# Shaping a minibinder for the phosphocarrier protein HPr

The target is the bacterial phosphocarrier protein HPr.

Target sequence: MREEQVTIKDEFGMHLRSIMSLVEVAKSFKSEIVVQFGDEIADGKSPWALLALGIIAGSKITLRAEGDDENEAMAKLLQLAENNFIRPEESPK

Starting binder: SISMSAFLKLIDRFLNNGPIYGILMKVFKKILKKYLKKGDINDDNFEDFVDEVVEEFRKQAKAKGMSEDDIDEYADILRIILEEFYEINQ

The predicted pose of the binder on its target:
Amino acid sequence: MREEQVTIKDEFGMHLRSIMSLVEVAKSFKSEIVVQFGDEIADGKSPWALLALGIIAGSKITLRAEGDDENEAMAKLLQLAENNFIRPEESPK
Amino acid sequence: SISMSAFLKLIDRFLNNGPIYGILMKVFKKILKKYLKKGDINDDNFEDFVDEVVEEFRKQAKAKGMSEDDIDEYADILRIILEEFYEINQ
Repeated sequence: MREEQVTIKDEFGMHLRSIMSLVEVAKSFKSEIVVQFGDEIADGKSPWALLALGIIAGSKITLRAEGDDENEAMAKLLQLAENNFIRPEESPK
Repeated sequence: SISMSAFLKLIDRFLNNGPIYGILMKVFKKILKKYLKKGDINDDNFEDFVDEVVEEFRKQAKAKGMSEDDIDEYADILRIILEEFYEINQ
């Protein structure tokens, strides 16, 4: 099991676009992905559950990955978080 | 359905208006807690869910002093966003 804490730097927190990017990455791995915010958890592959967390700017969240590909999954999730949950194809020039 | 690029531009309409985005996030948290308590969002409850989100958004936007024309415009965009978000995540 891998577990890492990240801070949400986007001024709008985890919004619909961020959530879609996270879910897309999470679904590309077989590992179970969990996002924790405070006392609440959400399946990282569930867009509605993630939206319901209400993660705001400056929040610390915990990413958890568990499965055969957990190391690869965590590496990609941390890379995505570092880029403010913006996939490369969505980046402005 | 609309293109991903068009969909993301619609989301940006809300993000570029901080007060409206704040209203939307409060509405999502309130209504999703209600629906996810009973299960998942699915074909049986999606129309009711969208209607409740839009109605609550209209109510809170009106309380914040938004014009009826702006409320109507953002409510229409919100329906499109929710329908596309649901379709993408099927």

All structures and effects described here come from computation, not from experiment.

## Contacts around target Met20 and Trp48

The starting binder is the reference until a variant improves on it. The first variant changes methionine 4 to leucine, leucine 8 to isoleucine and leucine 36 to glutamine. In binder helix 1, Met4 touches target Met20, and Leu8 touches target Arg17 and Glu90; in helix 2, Leu36 lies against target Trp48 and Ala49. With these edits in the sequence, predicted affinity is lower. Leu4 only grazes Met20, Ile8 loses Glu90, and Gln36 meets target Ala52 instead. Thinner hydrophobic packing is the likely cause.

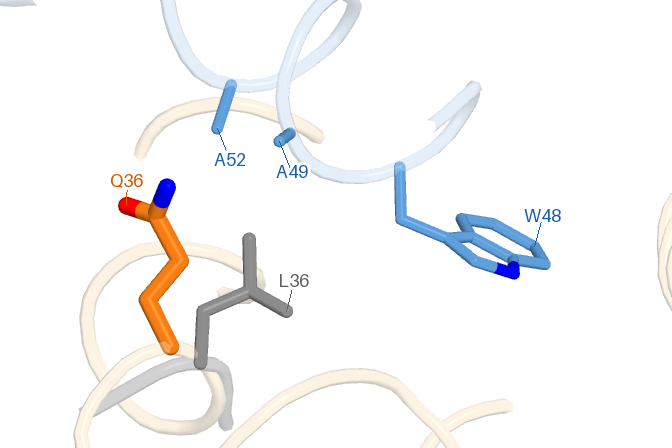
Leucine 36 to glutamine, with the old side chain gray, the new one orange, and target Trp48, Ala49 and Ala52 blue. Here and below, any dashes link polar atoms that lie close in one sampled model; some don't hold up in repeat predictions, and the text doesn't count them.

Next come phenylalanine 7 to leucine and phenylalanine 85 to isoleucine. Both rings touch target Met20, and Phe85, in helix 4, also reaches target Leu16, Pro47 and Trp48. Introducing the pair is predicted to leave binding about the same, and the reference stays. Leu7 scarcely reaches Met20, but Ile85 keeps every partner except Leu16, suggesting that a smaller hydrophobic group can serve here.

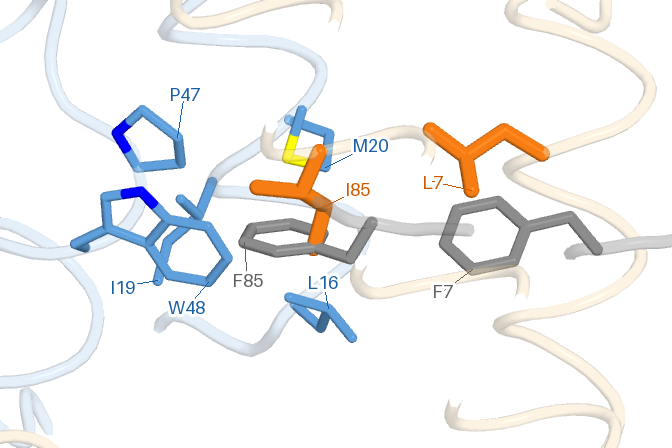
Phenylalanine 85 to isoleucine and phenylalanine 7 to leucine, with target Leu16, Ile19, Met20, Pro47 and Trp48.

Phenylalanine 7 to isoleucine, beside target Met20, is paired with aspartate 40 to valine, at a loop position that brushes target Trp48. According to the prediction, this variant binds worse than the reference. Ile7 retains Met20, but Val40 makes no lasting contact, and binder Leu36 and Phe46 lose Trp48. The cost may lie in uncovering that tryptophan.

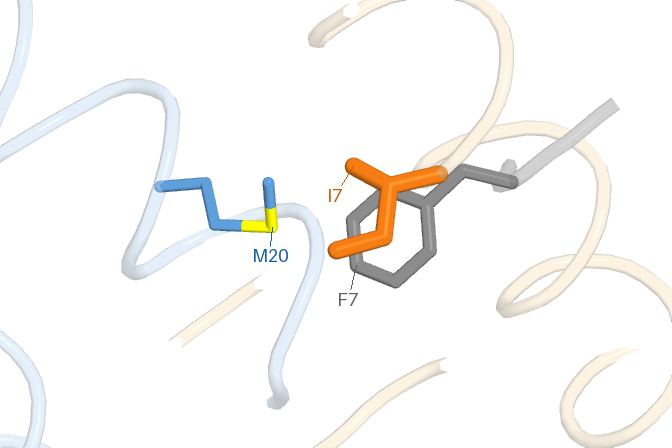
Phenylalanine 7 to isoleucine, with target Met20.

Tyrosine 21 to isoleucine replaces a helix 2 residue that rests on target Phe12 and hydrogen-bonds to its backbone. Phenylalanine 85 to aspartate replaces the ring between target Met20 and Trp48. If we introduce both, we expect far looser binding. No reliable complex emerges, plausibly because burying a carboxylate among nonpolar groups is costly.

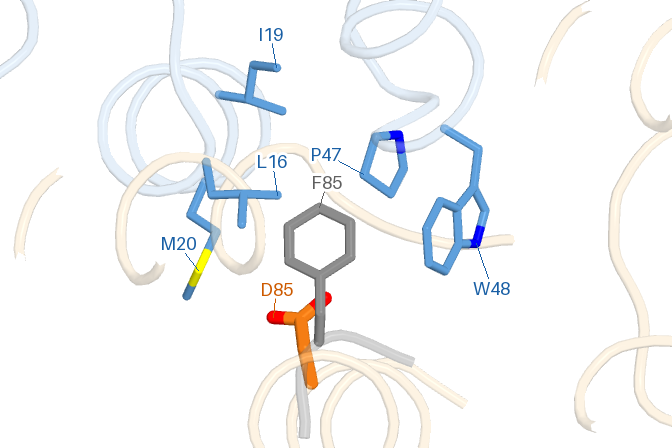
Phenylalanine 85 to aspartate, laid onto the reference pose, with target Leu16, Met20, Pro47 and Trp48.

Another variant combines phenylalanine 7 to methionine, leucine 15 to glutamate and lysine 33 to arginine. Phe7 touches target Met20, Leu15 touches target Phe12 and His15, and Lys33 forms a salt bridge with target Glu40. Built from the reference, this variant is modelled as the weaker binder. It docks differently, with none of the new residues holding a contact, so the cause is hard to assign.

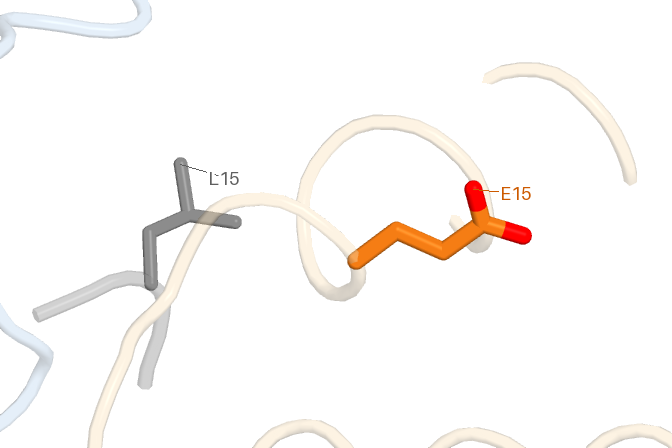
Leucine 15 to glutamate, with the reference laid onto the new pose and no target residue near enough to draw.

Phenylalanine 46 to tyrosine and phenylalanine 49 to serine, both in helix 3, join phenylalanine 85 to asparagine. All the original rings touch target Trp48. Relative to the reference, the variant is expected to bind far worse. It cannot be placed confidently on the target, probably because polar groups dismantle the hydrophobic pocket for Trp48.

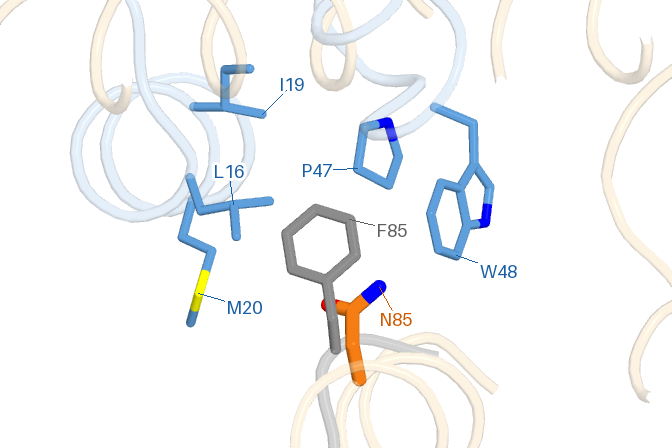
Phenylalanine 85 to asparagine, laid onto the reference pose, with target Leu16, Met20, Pro47 and Trp48.

## Helix 2 and its neighbours

Tyrosine 21 to lysine, beside target Phe12, accompanies leucine 32 to alanine, where the leucine spans target Trp48, Leu51 and Ala52. Once both are in place, computed affinity is lower. Lys21 touches target Phe12 and His15 without the backbone hydrogen bond, and Ala32 keeps only Ala52. A methyl group is probably too short to cover this patch.

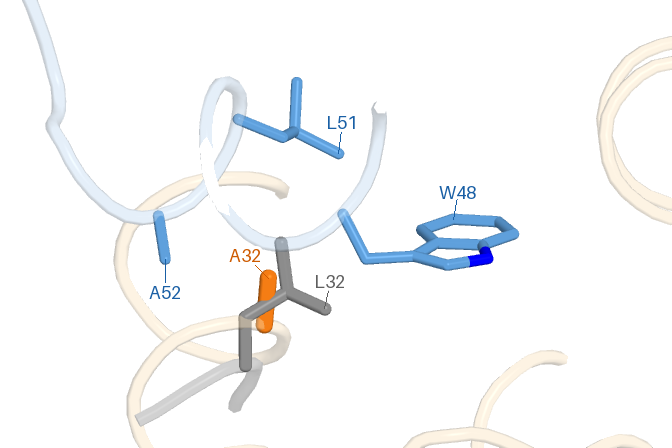
Leucine 32 to alanine, with target Trp48, Leu51 and Ala52.

Lysine 29 to arginine alters a residue that skims target Ala52 and Leu53, while phenylalanine 85 to asparagine again replaces the ring beside target Trp48. Introducing them is predicted to lower binding sharply. No dependable binding arrangement is found. Since the arginine edit is conservative and peripheral, Asn85 is the likelier cause.

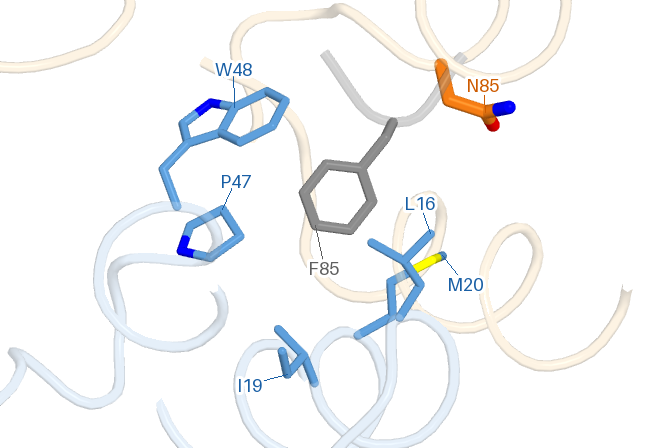
Phenylalanine 85 to asparagine in this variant, overlaid on the reference pose, with target Leu16, Met20, Pro47 and Trp48.

## The ends of helices 1 and 4

Consider methionine 4 to lysine, phenylalanine 28 to leucine and asparagine 89 to phenylalanine. The original residues touch target Met20, Leu51 and Pro47, respectively. According to the prediction, the variant binds better, and it becomes the reference with all three edits.

Lys4 keeps Met20 and forms salt bridges with target Glu24 and Glu90, although it approaches the like-charged target Arg87. Phe89 covers target Met20, Val23 and Pro47, while Leu28 only grazes Leu51. Binder Tyr21 loses its hydrogen bond. Charge pairing and added nonpolar burial probably outweigh the losses, but no single edit can be credited.

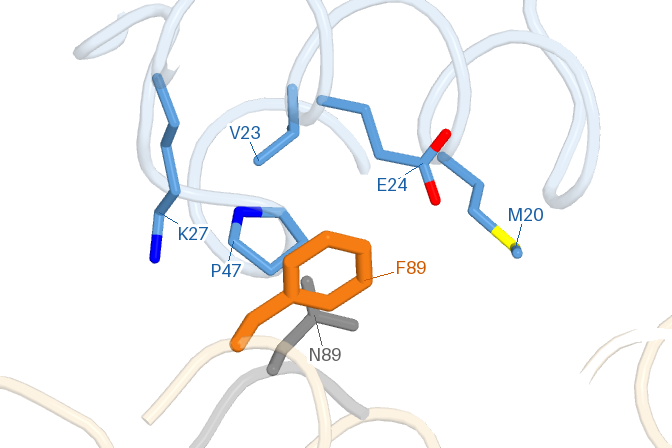
Asparagine 89 to phenylalanine, with target Met20, Val23, Glu24, Lys27 and Pro47.

On this new reference, phenylalanine 7 to tyrosine alters a contact with target Met20, and aspartate 12 to tryptophan replaces the salt-bridge partner of target Arg17. If we introduce both, we expect looser binding. Tyr7 merely brushes target Leu16, and Trp12 finds no stable partner. Losing both the ion pair and the Met20 contact likely explains the decline.

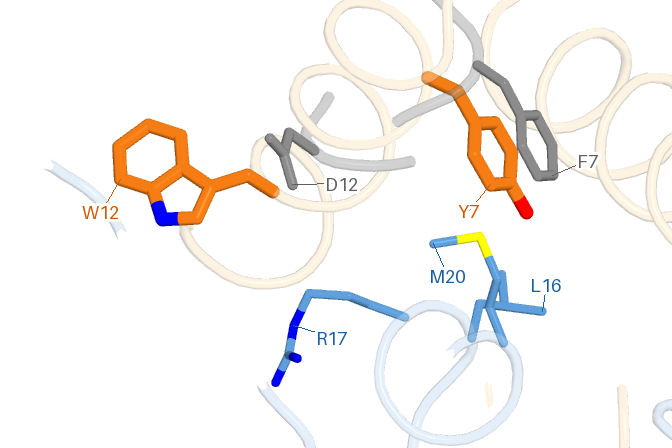
Phenylalanine 7 to tyrosine and aspartate 12 to tryptophan, with target Leu16, Arg17 and Met20.

The next variant carries leucine 24 to lysine, leucine 32 to phenylalanine and phenylalanine 85 to aspartate. Leu24 grazes target Leu16, Leu32 covers target Trp48, Leu51 and Ala52, and Phe85 now touches target Leu16, Pro47, Trp48 and Leu51. The variant is modelled as much the weaker binder. Its placement is uncertain, consistent with charges being poorly tolerated against this nonpolar surface.

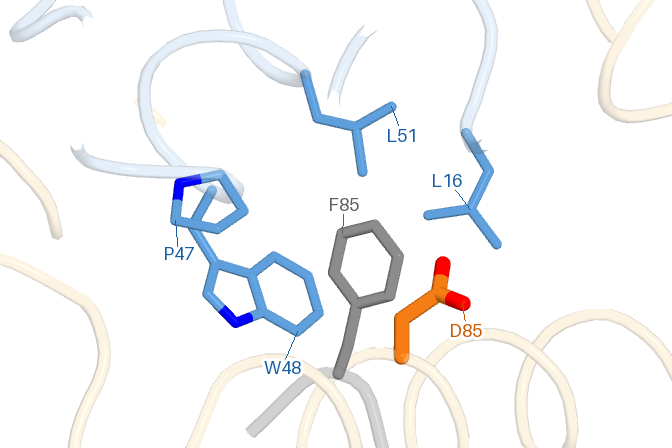
Phenylalanine 85 to aspartate, with target Leu16, Pro47, Trp48 and Leu51.

In helix 4, tyrosine 86 to tryptophan changes a neighbour of target Trp48, and phenylalanine 89 to arginine changes the ring over target Met20, Val23 and Pro47. Relative to the reference, predicted binding is worse. Trp86 hardly reaches Trp48, and both Arg89 and binder Leu8 lose Met20. Large side chains apparently need the right shape and polarity to fit here.

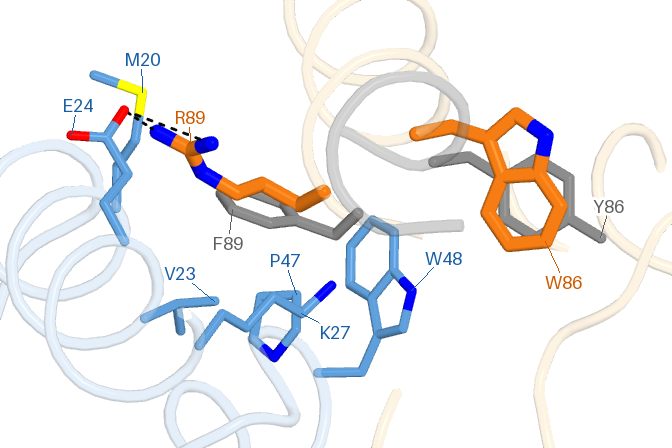
Phenylalanine 89 to arginine and tyrosine 86 to tryptophan, with target Met20, Val23, Pro47 and Trp48.

## Around target His15, Leu16 and Arg17

Tyrosine 21 to glutamine is paired with glutamate 55 to alanine. Tyr21 now rests on target His15, whereas Glu55, in helix 3, has no persistent target contact. With both in the sequence, predicted affinity is higher, and this variant becomes the reference. Gln21 touches target Phe12, binder Met25 takes up His15, and binder Lys33 hydrogen-bonds to the backbone of target Ala52. Helix 2 may sit more snugly, although Ala55, still without a partner, could contribute indirectly.

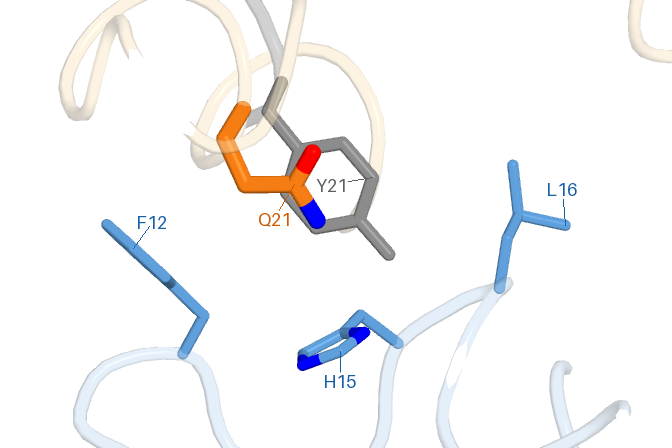
Tyrosine 21 to glutamine, with target Phe12, His15 and Leu16.

Now take phenylalanine 7 to tyrosine, leucine 36 to alanine and isoleucine 81 to phenylalanine. The old residues touch target Met20, Trp48 and, faintly, Leu16, respectively. Introducing these edits is predicted to lower binding greatly. Phe81 gains packing against target Leu16 and Leu51, but Tyr7 and Ala36 lose contact, the binder shifts, and the salt bridges to target Glu24 and Arg17 break. The new ring may wedge the binder out of position.

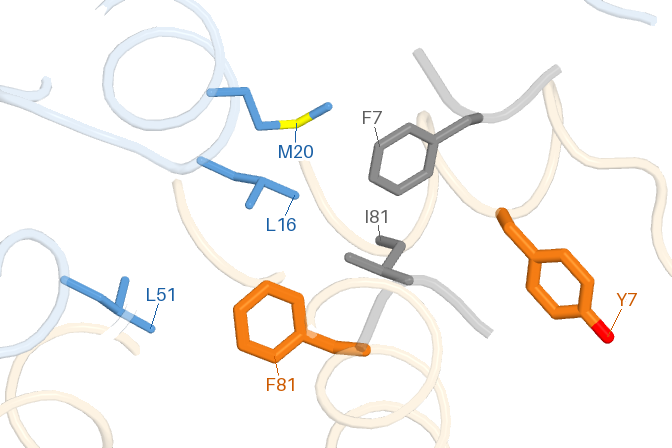
Isoleucine 81 to phenylalanine and phenylalanine 7 to tyrosine, with target Leu16, Met20 and Leu51.

Phenylalanine 7 to threonine, isoleucine 11 to glutamate and phenylalanine 85 to threonine alter contacts with target Met20, Arg17 and the Trp48 patch, respectively. According to the prediction, this variant binds far worse than the reference. Glu11 gains a salt bridge and a backbone hydrogen bond with Arg17, but Thr7 loses contact and Thr85 keeps only Trp48. The polar bonds apparently cannot repay the lost hydrophobic burial.

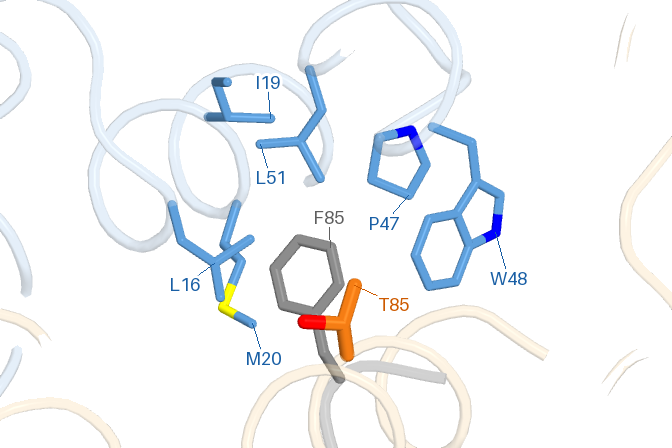
Phenylalanine 85 to threonine, with target Leu16, Met20, Pro47, Trp48 and Leu51.

Leucine 15 to phenylalanine, leucine 36 to phenylalanine and leucine 82 to glutamine come together. Leu15 touches target His15 and Arg17, while Leu36 lies against target Trp48 and Leu82 skims it. If we introduce all three, we expect much looser binding. Phe15 keeps only His15, Gln82 loses contact, and binder Lys33 loses its hydrogen bond, yet Phe36 adds target Ala49 and Ala52. These contacts do not fully explain so large a drop.

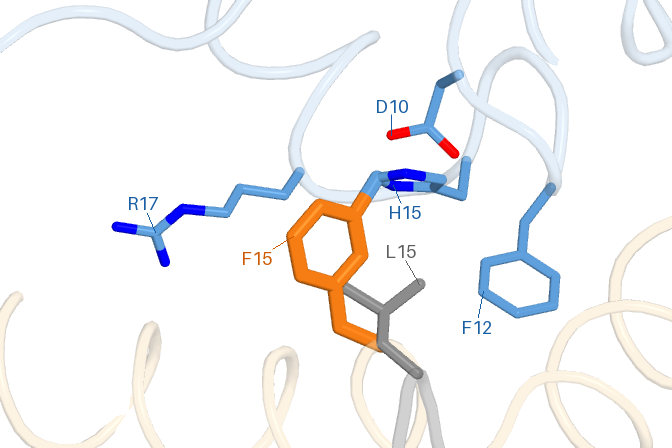
Leucine 15 to phenylalanine, with target Asp10, Phe12, His15 and Arg17.

## The whole interface

The best design carries Lys4, Gln21, Leu28, Ala55 and Phe89, and is predicted to bind far better than the starting binder.

Final binder: SISKSAFLKLIDRFLNNGPIQGILMKVLKKILKKYLKKGDINDDNFEDFVDEVVAEFRKQAKAKGMSEDDIDEYADILRIILEEFYEIFQ

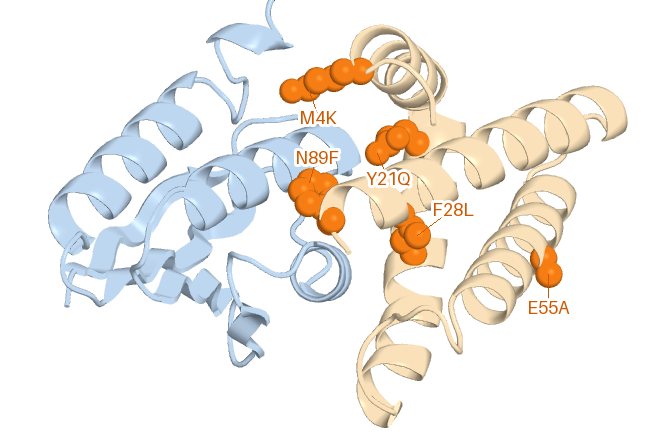
The final complex, with the target pale blue, the binder pale orange, and side chains changed from the start as orange spheres.

The predictions favor a hydrophobic enclosure for target Trp48, built from binder Leu32, Leu36, Ile41, Phe46, Phe49, Phe85 and Tyr86. Position 85 appears to need a substantial nonpolar side chain, with isoleucine tolerated. Binder Phe7, Leu8 and Phe89 extend the packing over target Met20.

Around this core, they favor complementary charges: binder Lys4, Asp12 and Lys33 facing target Glu24, Arg17 and Glu40. Binder Leu15, Gln21 and Met25 cover the target loop bearing Phe12 and His15.

They disfavor polar or charged residues at position 85 most consistently. Variants that trim Leu32 or Leu36 to alanine, remove the Asp12 salt bridge or add bulk at positions 15, 81 or 86 also fare worse, though each of these edits is seen only alongside others.